# Mutating a minibinder against a DUF4440 domain-containing protein

The target is a DUF4440 domain-containing protein from Actinomycetota.

Target sequence: MEWEELLELEHRGWRSLCDGTGADFYGRLMTENGVMVLAHGHVFHRQNVIDSLSEAPPWRTYEITEERIIPLSESSAVLVYRGRAYREGADPVFTALMSSVYVRRGTEWALAVYQQTPVLEAVT

Starting binder: QPFDRELVTEKQYERGRKVVAEMMERNPEMKKFLKENPEAYEELLFLVAYYGGNPLTARSIWLEVKEEYRRKKQ

Computed backbone of the complex, before any changes:
Amino acid sequence: MEWEELLELEHRGWRSLCDGTGADFYGRLMTENGVMVLAHGHVFHRQNVIDSLSEAPPWRTYEITEERIIPLSESSAVLVYRGRAYREGADPVFTALMSSVYVRRGTEWALAVYQQTPVLEAVT
Amino acid sequence: QPFDRELVTEKQYERGRKVVAEMMERNPEMKKFLKENPEAYEELLFLVAYYGGNPLTARSIWLEVKEEYRRKKQ
């Protein structure tokens, strides 16, 4: 099983949040019953994600670190990592510990759960 | 609302103002509501800044702030 595909999908997702194509990307990637469990305390179904990403300006860039894969079956796995989002400046403006649950859908992976656990960083 | 206001720096507010301004330009209803309700604007700005202008959260934060301040006028 090639788990590097999942990390590449996660990178593509973050890039879509940086170039304004996130609604299209996640609208295609998410399973029909998929959800995002978001930092502000809401659970979004696929259409909620599409609507939200159509209205807000994107990040400038991002970073993925501390990644690990937790295989659940031959056709499902969880990618866990620390995500950082940047706007202008050197410091991240949003940091979260992330969990992305991928399932096999035919020949392609799809996103069933996307969870953000925000990390509170010191104010300096 | 119960967040520690010290967790948002002036740099975060500056970035948040840019994000909120872009949202208002894309949404005339939002722009009108926030101009008529400066307290709603300040709460929205704080929350958007706190979450870094997160594209996944910003719209729902706006909708909750709108509903909160609609209810307070009743």

None of these binders has been made or assayed; all structures and binding effects are predictions.

## L7→K + V19→A

With L7→K + V19→A, the binder is predicted to grip the target worse. In the starting design, V19 on the binder's first helix rests against target P57 and R87, while binder L7 only grazes target V123. The mutant cannot be placed reliably. Alanine may be too short to fill the valine's space, though the lysine could also contribute. The template, meaning the best design so far, remains the starting sequence.

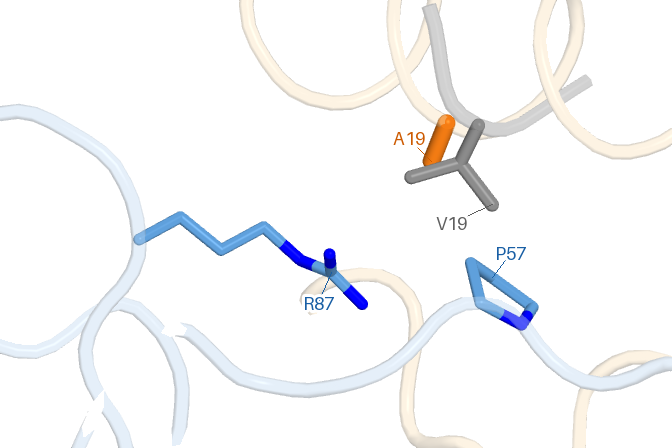
V19→A beside target P57 and R87, with the old side chain gray, the new one orange and target residues blue. These views use one predicted model apiece and draw its polar contacts as dashes; a bond that most other predictions lack is treated as absent in the text.

## Y51→F

All told, the Y51→F mutant is expected to bind more strongly. Either ring, at the end of binder helix 3, lies against target A39 and H40, so the contacts alone don't explain the gain. Only the hydroxyl is removed, and it may cost more to strip of water than it repays at this site. F51 goes into the template.

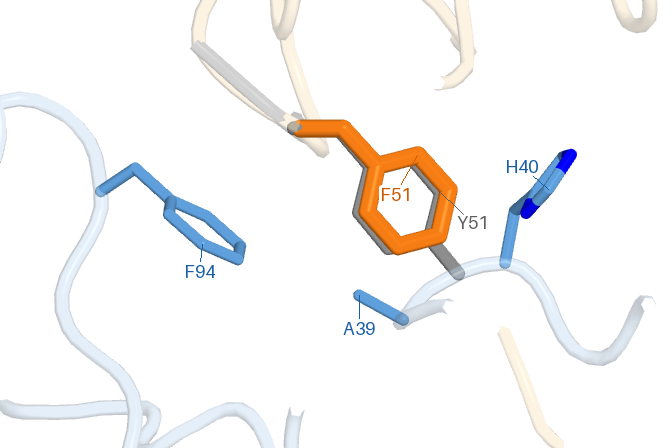
Y51→F with target A39, H40 and F94.

## F3→Y + T57→I

Under F3→Y + T57→I, predicted affinity goes up. Binder T57, in the loop before helix 4, leans on target H40; isoleucine keeps that contact and also reaches target L38 and A39. Binder position 3 just brushes H40 with either ring, and binder I61 loses its packing there. Broader nonpolar contact at 57 is the likelier explanation, although the mutations aren't separated. Both are carried forward.

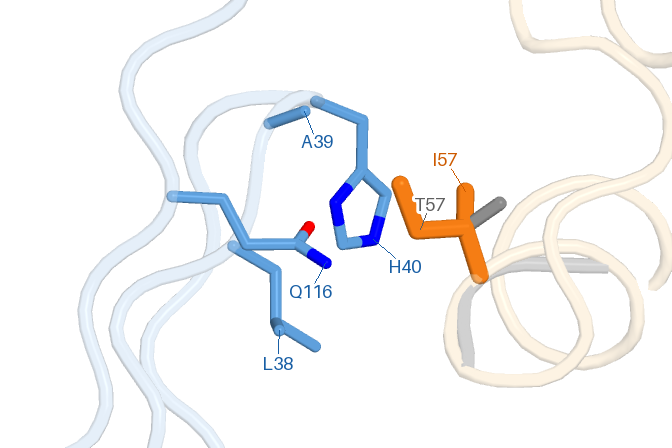
T57→I among target L38, A39, H40 and Q116.

## G53→Y + P55→R

For G53→Y + P55→R, the prediction is binding greatly weakened relative to the template. Binder G53 normally makes a backbone hydrogen bond to target R87, and binder P55 nests against target P58 and W59. No dependable pose emerges for the mutant. Glycine allows unusual backbone angles and proline restricts them, so replacing both with large residues plausibly distorts the loop. Neither is kept.

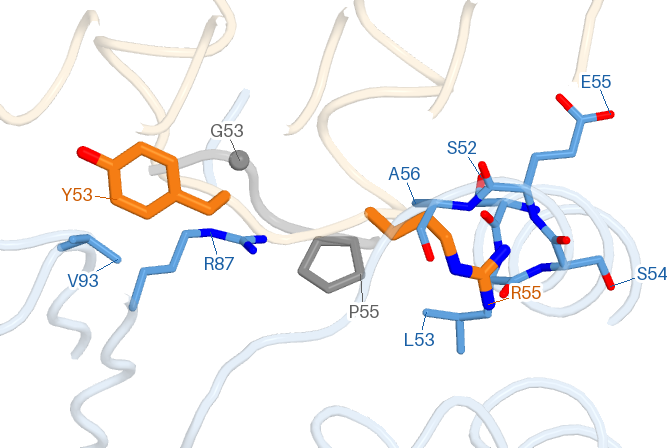
G53→Y + P55→R laid onto the template's pose, near target S52 through A56, R87 and V93.

## T9→H + S60→V

With T9→H + S60→V in place, modelled binding is far weaker than for the template. Binder T9 has no consistent partner in the template, but S60, on binder helix 4, hydrogen-bonds to target H40 and touches target F44. Valine's side chain cannot make that bond, and its branching may crowd the site. That is only an inference, since the mutant's placement is uncertain and two residues change. The template stands.

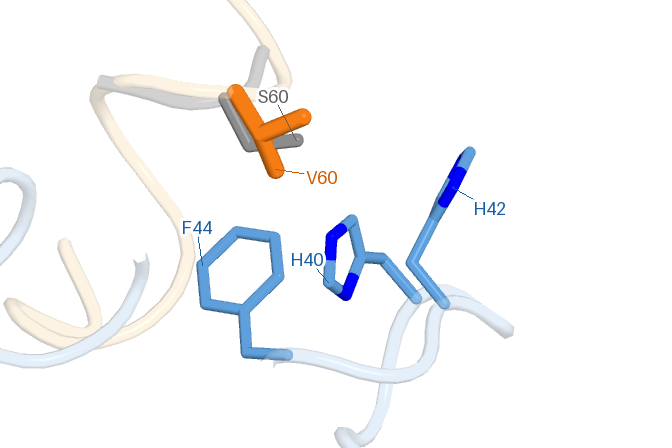
S60→V facing target H40, H42 and F44.

## Q12→D + R15→A

In silico, the affinity of the Q12→D + R15→A mutant improves over the template. Both positions are on binder helix 1. R15 hydrogen-bonds to the backbone of target E88 and lies against target V93, whereas alanine merely skims target R87 and V93. Position 12 goes from no lasting contact to a glancing one with V93.

These contacts don't account for the gain. Perhaps less positive charge near target R87 helps, or alanine steadies the helix. Both mutations join the template.

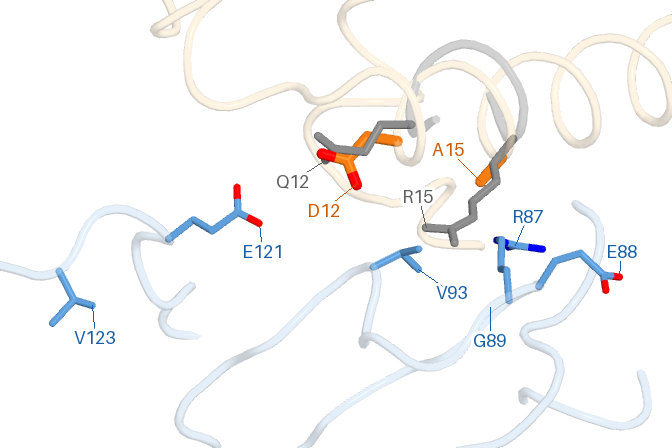
Q12→D + R15→A near target R87, E88, G89 and V93.

## L56→S + I57→T

With L56→S + I57→T, the binder's predicted grip is much worse. In the template, binder L56 sits among target M36, L38 and L53, its backbone bonded to target S52, while binder I57 covers target L38 and H40. The mutant docks differently, with the serine hydrogen-bonding to target H11 and the threonine against target Y62. Small polar side chains apparently cannot hold the loop on its hydrophobic patch, and the pair is dropped.

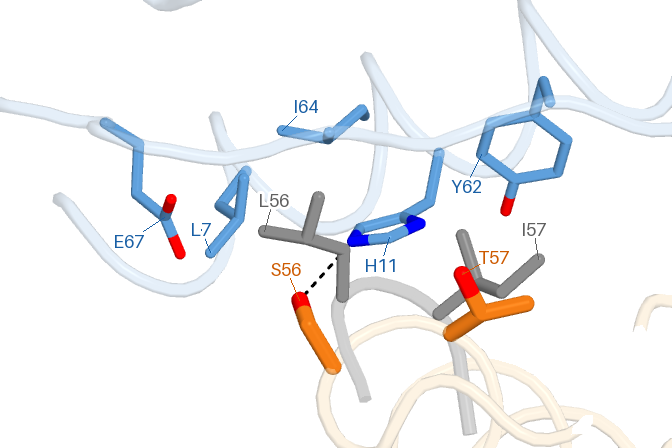
L56→S + I57→T with the template laid onto the new pose, near target L7, H11, Y62, I64 and E67.

## S60→D

Overall, the S60→D mutant is computed to bind about as well as the template. Aspartate preserves the hydrogen bond to target H40 and the contact with target F44, while adding packing on H40 and a bond to target H42. The cost of desolvating a carboxylate may cancel what it adds. The template keeps serine.

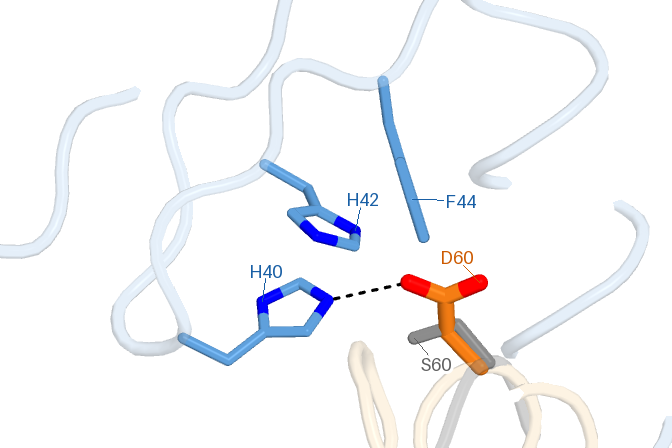
S60→D beside target H40, H42 and F44.

## K11→W

Under K11→W, computed affinity goes down. Neither side chain at this position on binder helix 1 holds a steady contact with the target, so the interface offers no direct explanation. Trading a charged, helix-friendly residue for a bulky aromatic may be unfavorable when the ring has no partner. K11 stays.

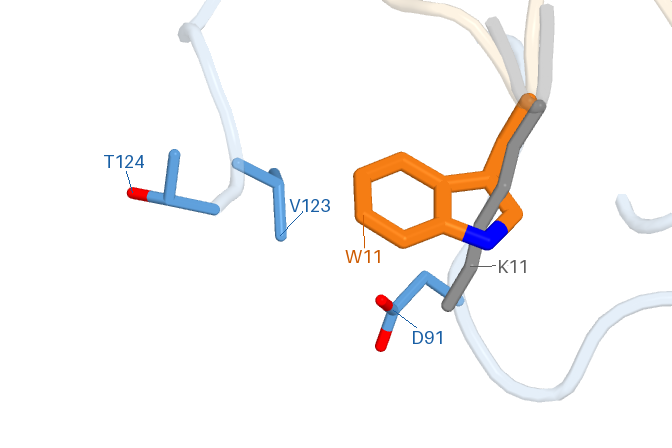
K11→W with target D91, V123 and T124.

## N54→F + A58→M

The call on N54→F + A58→M is sharply weakened predicted binding. Binder N54 lies on target W59 and hydrogen-bonds to target Q116. Phenylalanine touches both, and target F94 too, but cannot form the bond. On binder helix 4, methionine loses A58's faint contact with target A56, and binder R59 stops packing against target E55. Leaving Q116 without its polar partner is a plausible cause, though methionine may share the blame. The template is unchanged.

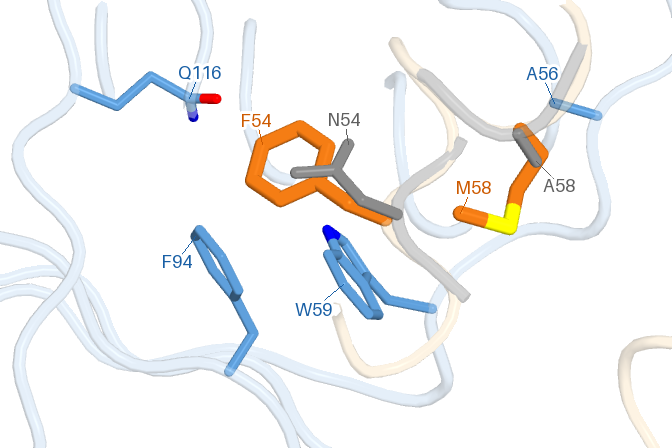
N54→F + A58→M around target A56, W59, F94 and Q116.

## G53→D + N54→T

With G53→D + N54→T in place, binding is expected to be much weaker than for the template. These binder loop residues ordinarily hydrogen-bond to target R87 and Q116, and the mutant has no trustworthy pose. An aspartate near an arginine sounds attractive, but the existing bond uses the glycine's backbone, whose shape aspartate may not adopt. Threonine may also fall short of Q116. Both are discarded.

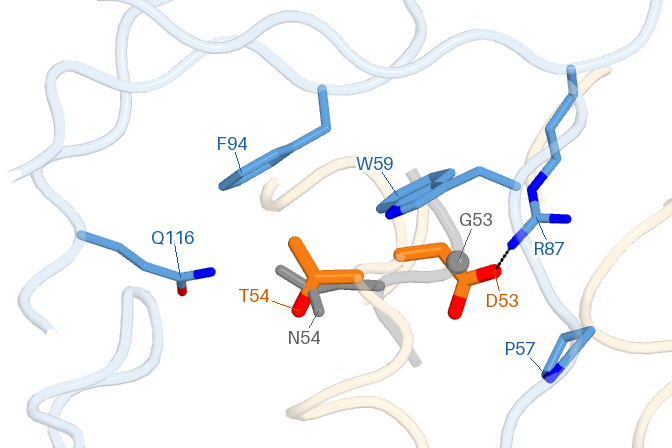
G53→D + N54→T near target P57, W59, R87, F94 and Q116.

## T9→R + R59→Y

In the calculation, the affinity of T9→R + R59→Y is on par with the template. On binder helix 4, tyrosine stays against target S52 and E55 but gives up R59's salt bridge to E55 and its contact with target D51. Binder L56 also loses its backbone bond to S52. Meanwhile, binder R9 grazes target A122 and V123, and binder K11 gains a salt bridge to target D91. Gains and losses may balance, and the template stays as it is.

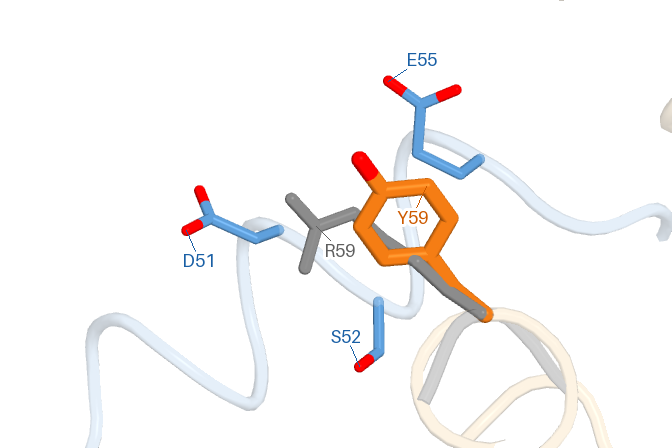
R59→Y alongside target D51, S52 and E55.

## V19→L + F51→M

With V19→L + F51→M, the modelled hold on the target is far poorer. The template sets binder V19 against target P57 and R87, and binder F51 against target A39 and H40; the mutant's contacts can't be assigned with confidence. Both replacements are hydrophobic, which suggests that shape matters at one or both sites: leucine reaches farther than valine, and flexible methionine lacks a flat ring. Neither is retained.

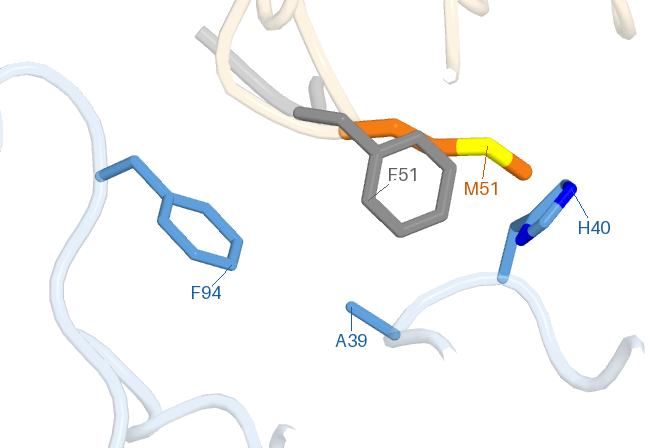
F51→M laid onto the template's pose, with target A39, H40 and F94.

## V19→W + R59→H

Taken together, V19→W + R59→H is predicted to bind much more weakly. Tryptophan keeps target R87 but exchanges target P57 for V93. Histidine contacts target S52 and E55, losing D51 and replacing the E55 salt bridge with a hydrogen bond. Binder R26, L56 and E64 gain packing on target P57, L17 and H42 respectively, without rescuing the result. Since the tyrosine mutant tolerates losing that salt bridge, bulk at 19 is the stronger suspect, though unproven. The template holds.

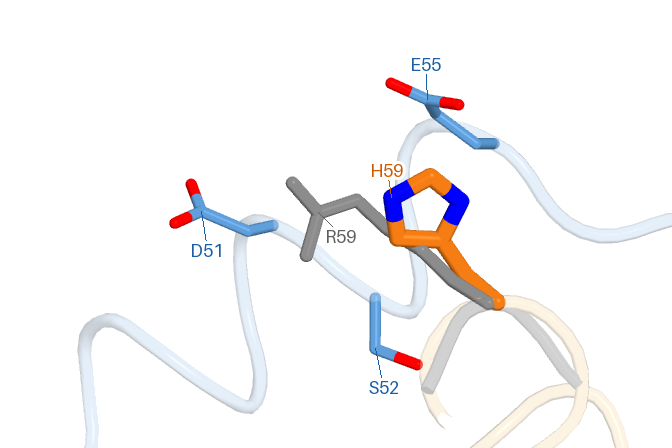
R59→H next to target D51, S52 and E55.

## S60→D + I61→Q

Under S60→D + I61→Q, predicted affinity rises. Binder D60 again hydrogen-bonds to target H42 as well as H40, while binder position 61 only brushes H40 before and after. Elsewhere, binder F51 gains target F94 and P118, and binder E64 settles against H42.

Aspartate alone makes no clear difference on this same template, so glutamine appears to tip the balance, at least alongside D60. It may let the binder seat a little differently. Both mutations are carried forward.

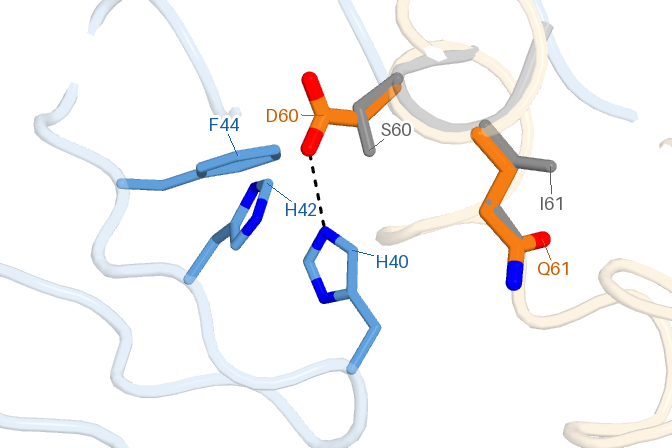
S60→D + I61→Q opposite target H40, H42 and F44.

## E22→R + F51→A

For E22→R + F51→A, the computed verdict is binding far below the template's. Binder F51 spans target A39, H40, F94 and P118, whereas alanine scarcely reaches target W59, V93 and F94. Binder I57 also loses A39, and binder D60 its bond to target H42. On binder helix 1, position 22 touches target P57 either way, now joined by binder M23. The gap left by the ring probably dominates, although the charge reversal could matter. Neither is adopted.

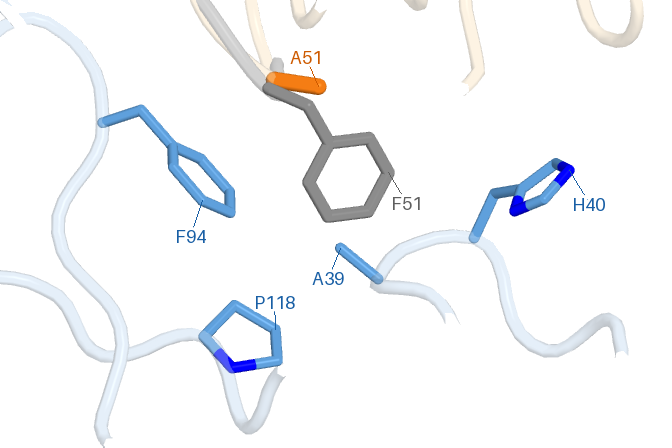
F51→A with target A39, H40, F94 and P118.

## F51→Y + L56→G

With F51→Y + L56→G in place, predicted binding is far weaker than for the template. No convincing pose is found. Binder position 51 regains the hydroxyl disfavored earlier beside target A39 and H40, and glycine removes the side chain that lies among target M36, L38 and L53. It probably loosens the loop as well. The template keeps F51 and L56.

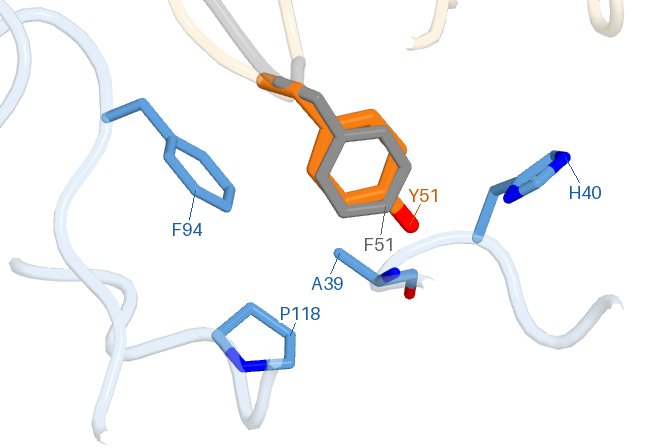
F51→Y laid onto the template's pose, beside target A39, H40, F94 and P118.

## I57→Q + D60→S

In silico, the affinity of I57→Q + D60→S declines relative to the template. Glutamine hydrogen-bonds to target H40, including its backbone, but gives up isoleucine's packing on target L38 and A39. Serine keeps target H40 and F44 but loses the bond to H42. Binder F51 and E64 lose packing on target P118 and H42 respectively, while binder M23 gains target P57. The new polar bonds seem not to repay the losses, and neither mutation is kept.

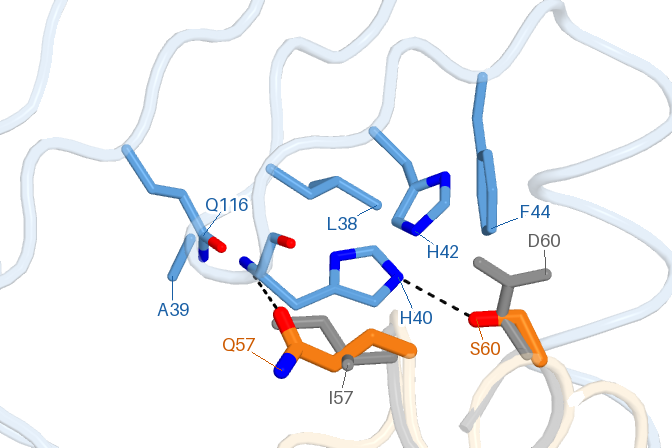
I57→Q + D60→S along target L38, A39, H40, H42, F44 and Q116.

## What the predictions favor

The best design is the template after S60→D + I61→Q, which also carries F3→Y, Q12→D, R15→A, Y51→F and T57→I. It is predicted to bind far better than the start, with a confidently modelled interface.

Final binder: QPYDRELVTEKDYEAGRKVVAEMMERNPEMKKFLKENPEAYEELLFLVAYFGGNPLIARDQWLEVKEEYRRKKQ

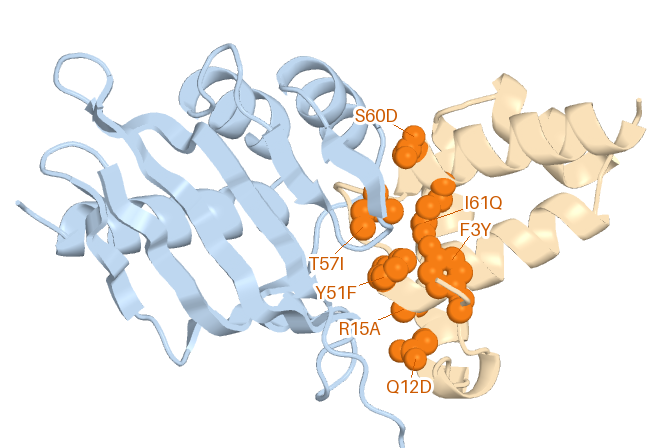
The final complex, with the target pale blue, the binder pale orange and side chains that differ from the start as orange spheres.

Binder positions 51 to 57 form the heart of the interface. The predictions favor phenylalanine at 51 against target A39, H40, F94 and P118, leucine at 56 among target M36, L38 and L53, and isoleucine at 57 over target L38 through H40. Between them, they favor leaving the loop alone: G52 and G53 offer their backbones to target R87, N54 bonds to target Q116, and P55 meets target P58 and W59.

On the flanks, the models prefer a compact valine at binder 19, against target P57 and R87, and the pairing of D12 with A15 on the same helix. On helix 4, they favor binder D60 together with Q61, with D60 bonding to target H40 and H42 and binder E64 to H42. Binder R59 lies along target D51, S52 and E55, though its salt bridge looks dispensable.

The predictions argue against shrinking the hydrophobic anchors or making them polar, crowding the glycine-rich turn, and resizing position 19. Most of that evidence comes from paired mutations, so individual blame is tentative. Extra hydrogen bonds alone are no guarantee of better predicted binding, particularly when nonpolar packing is given up to make them.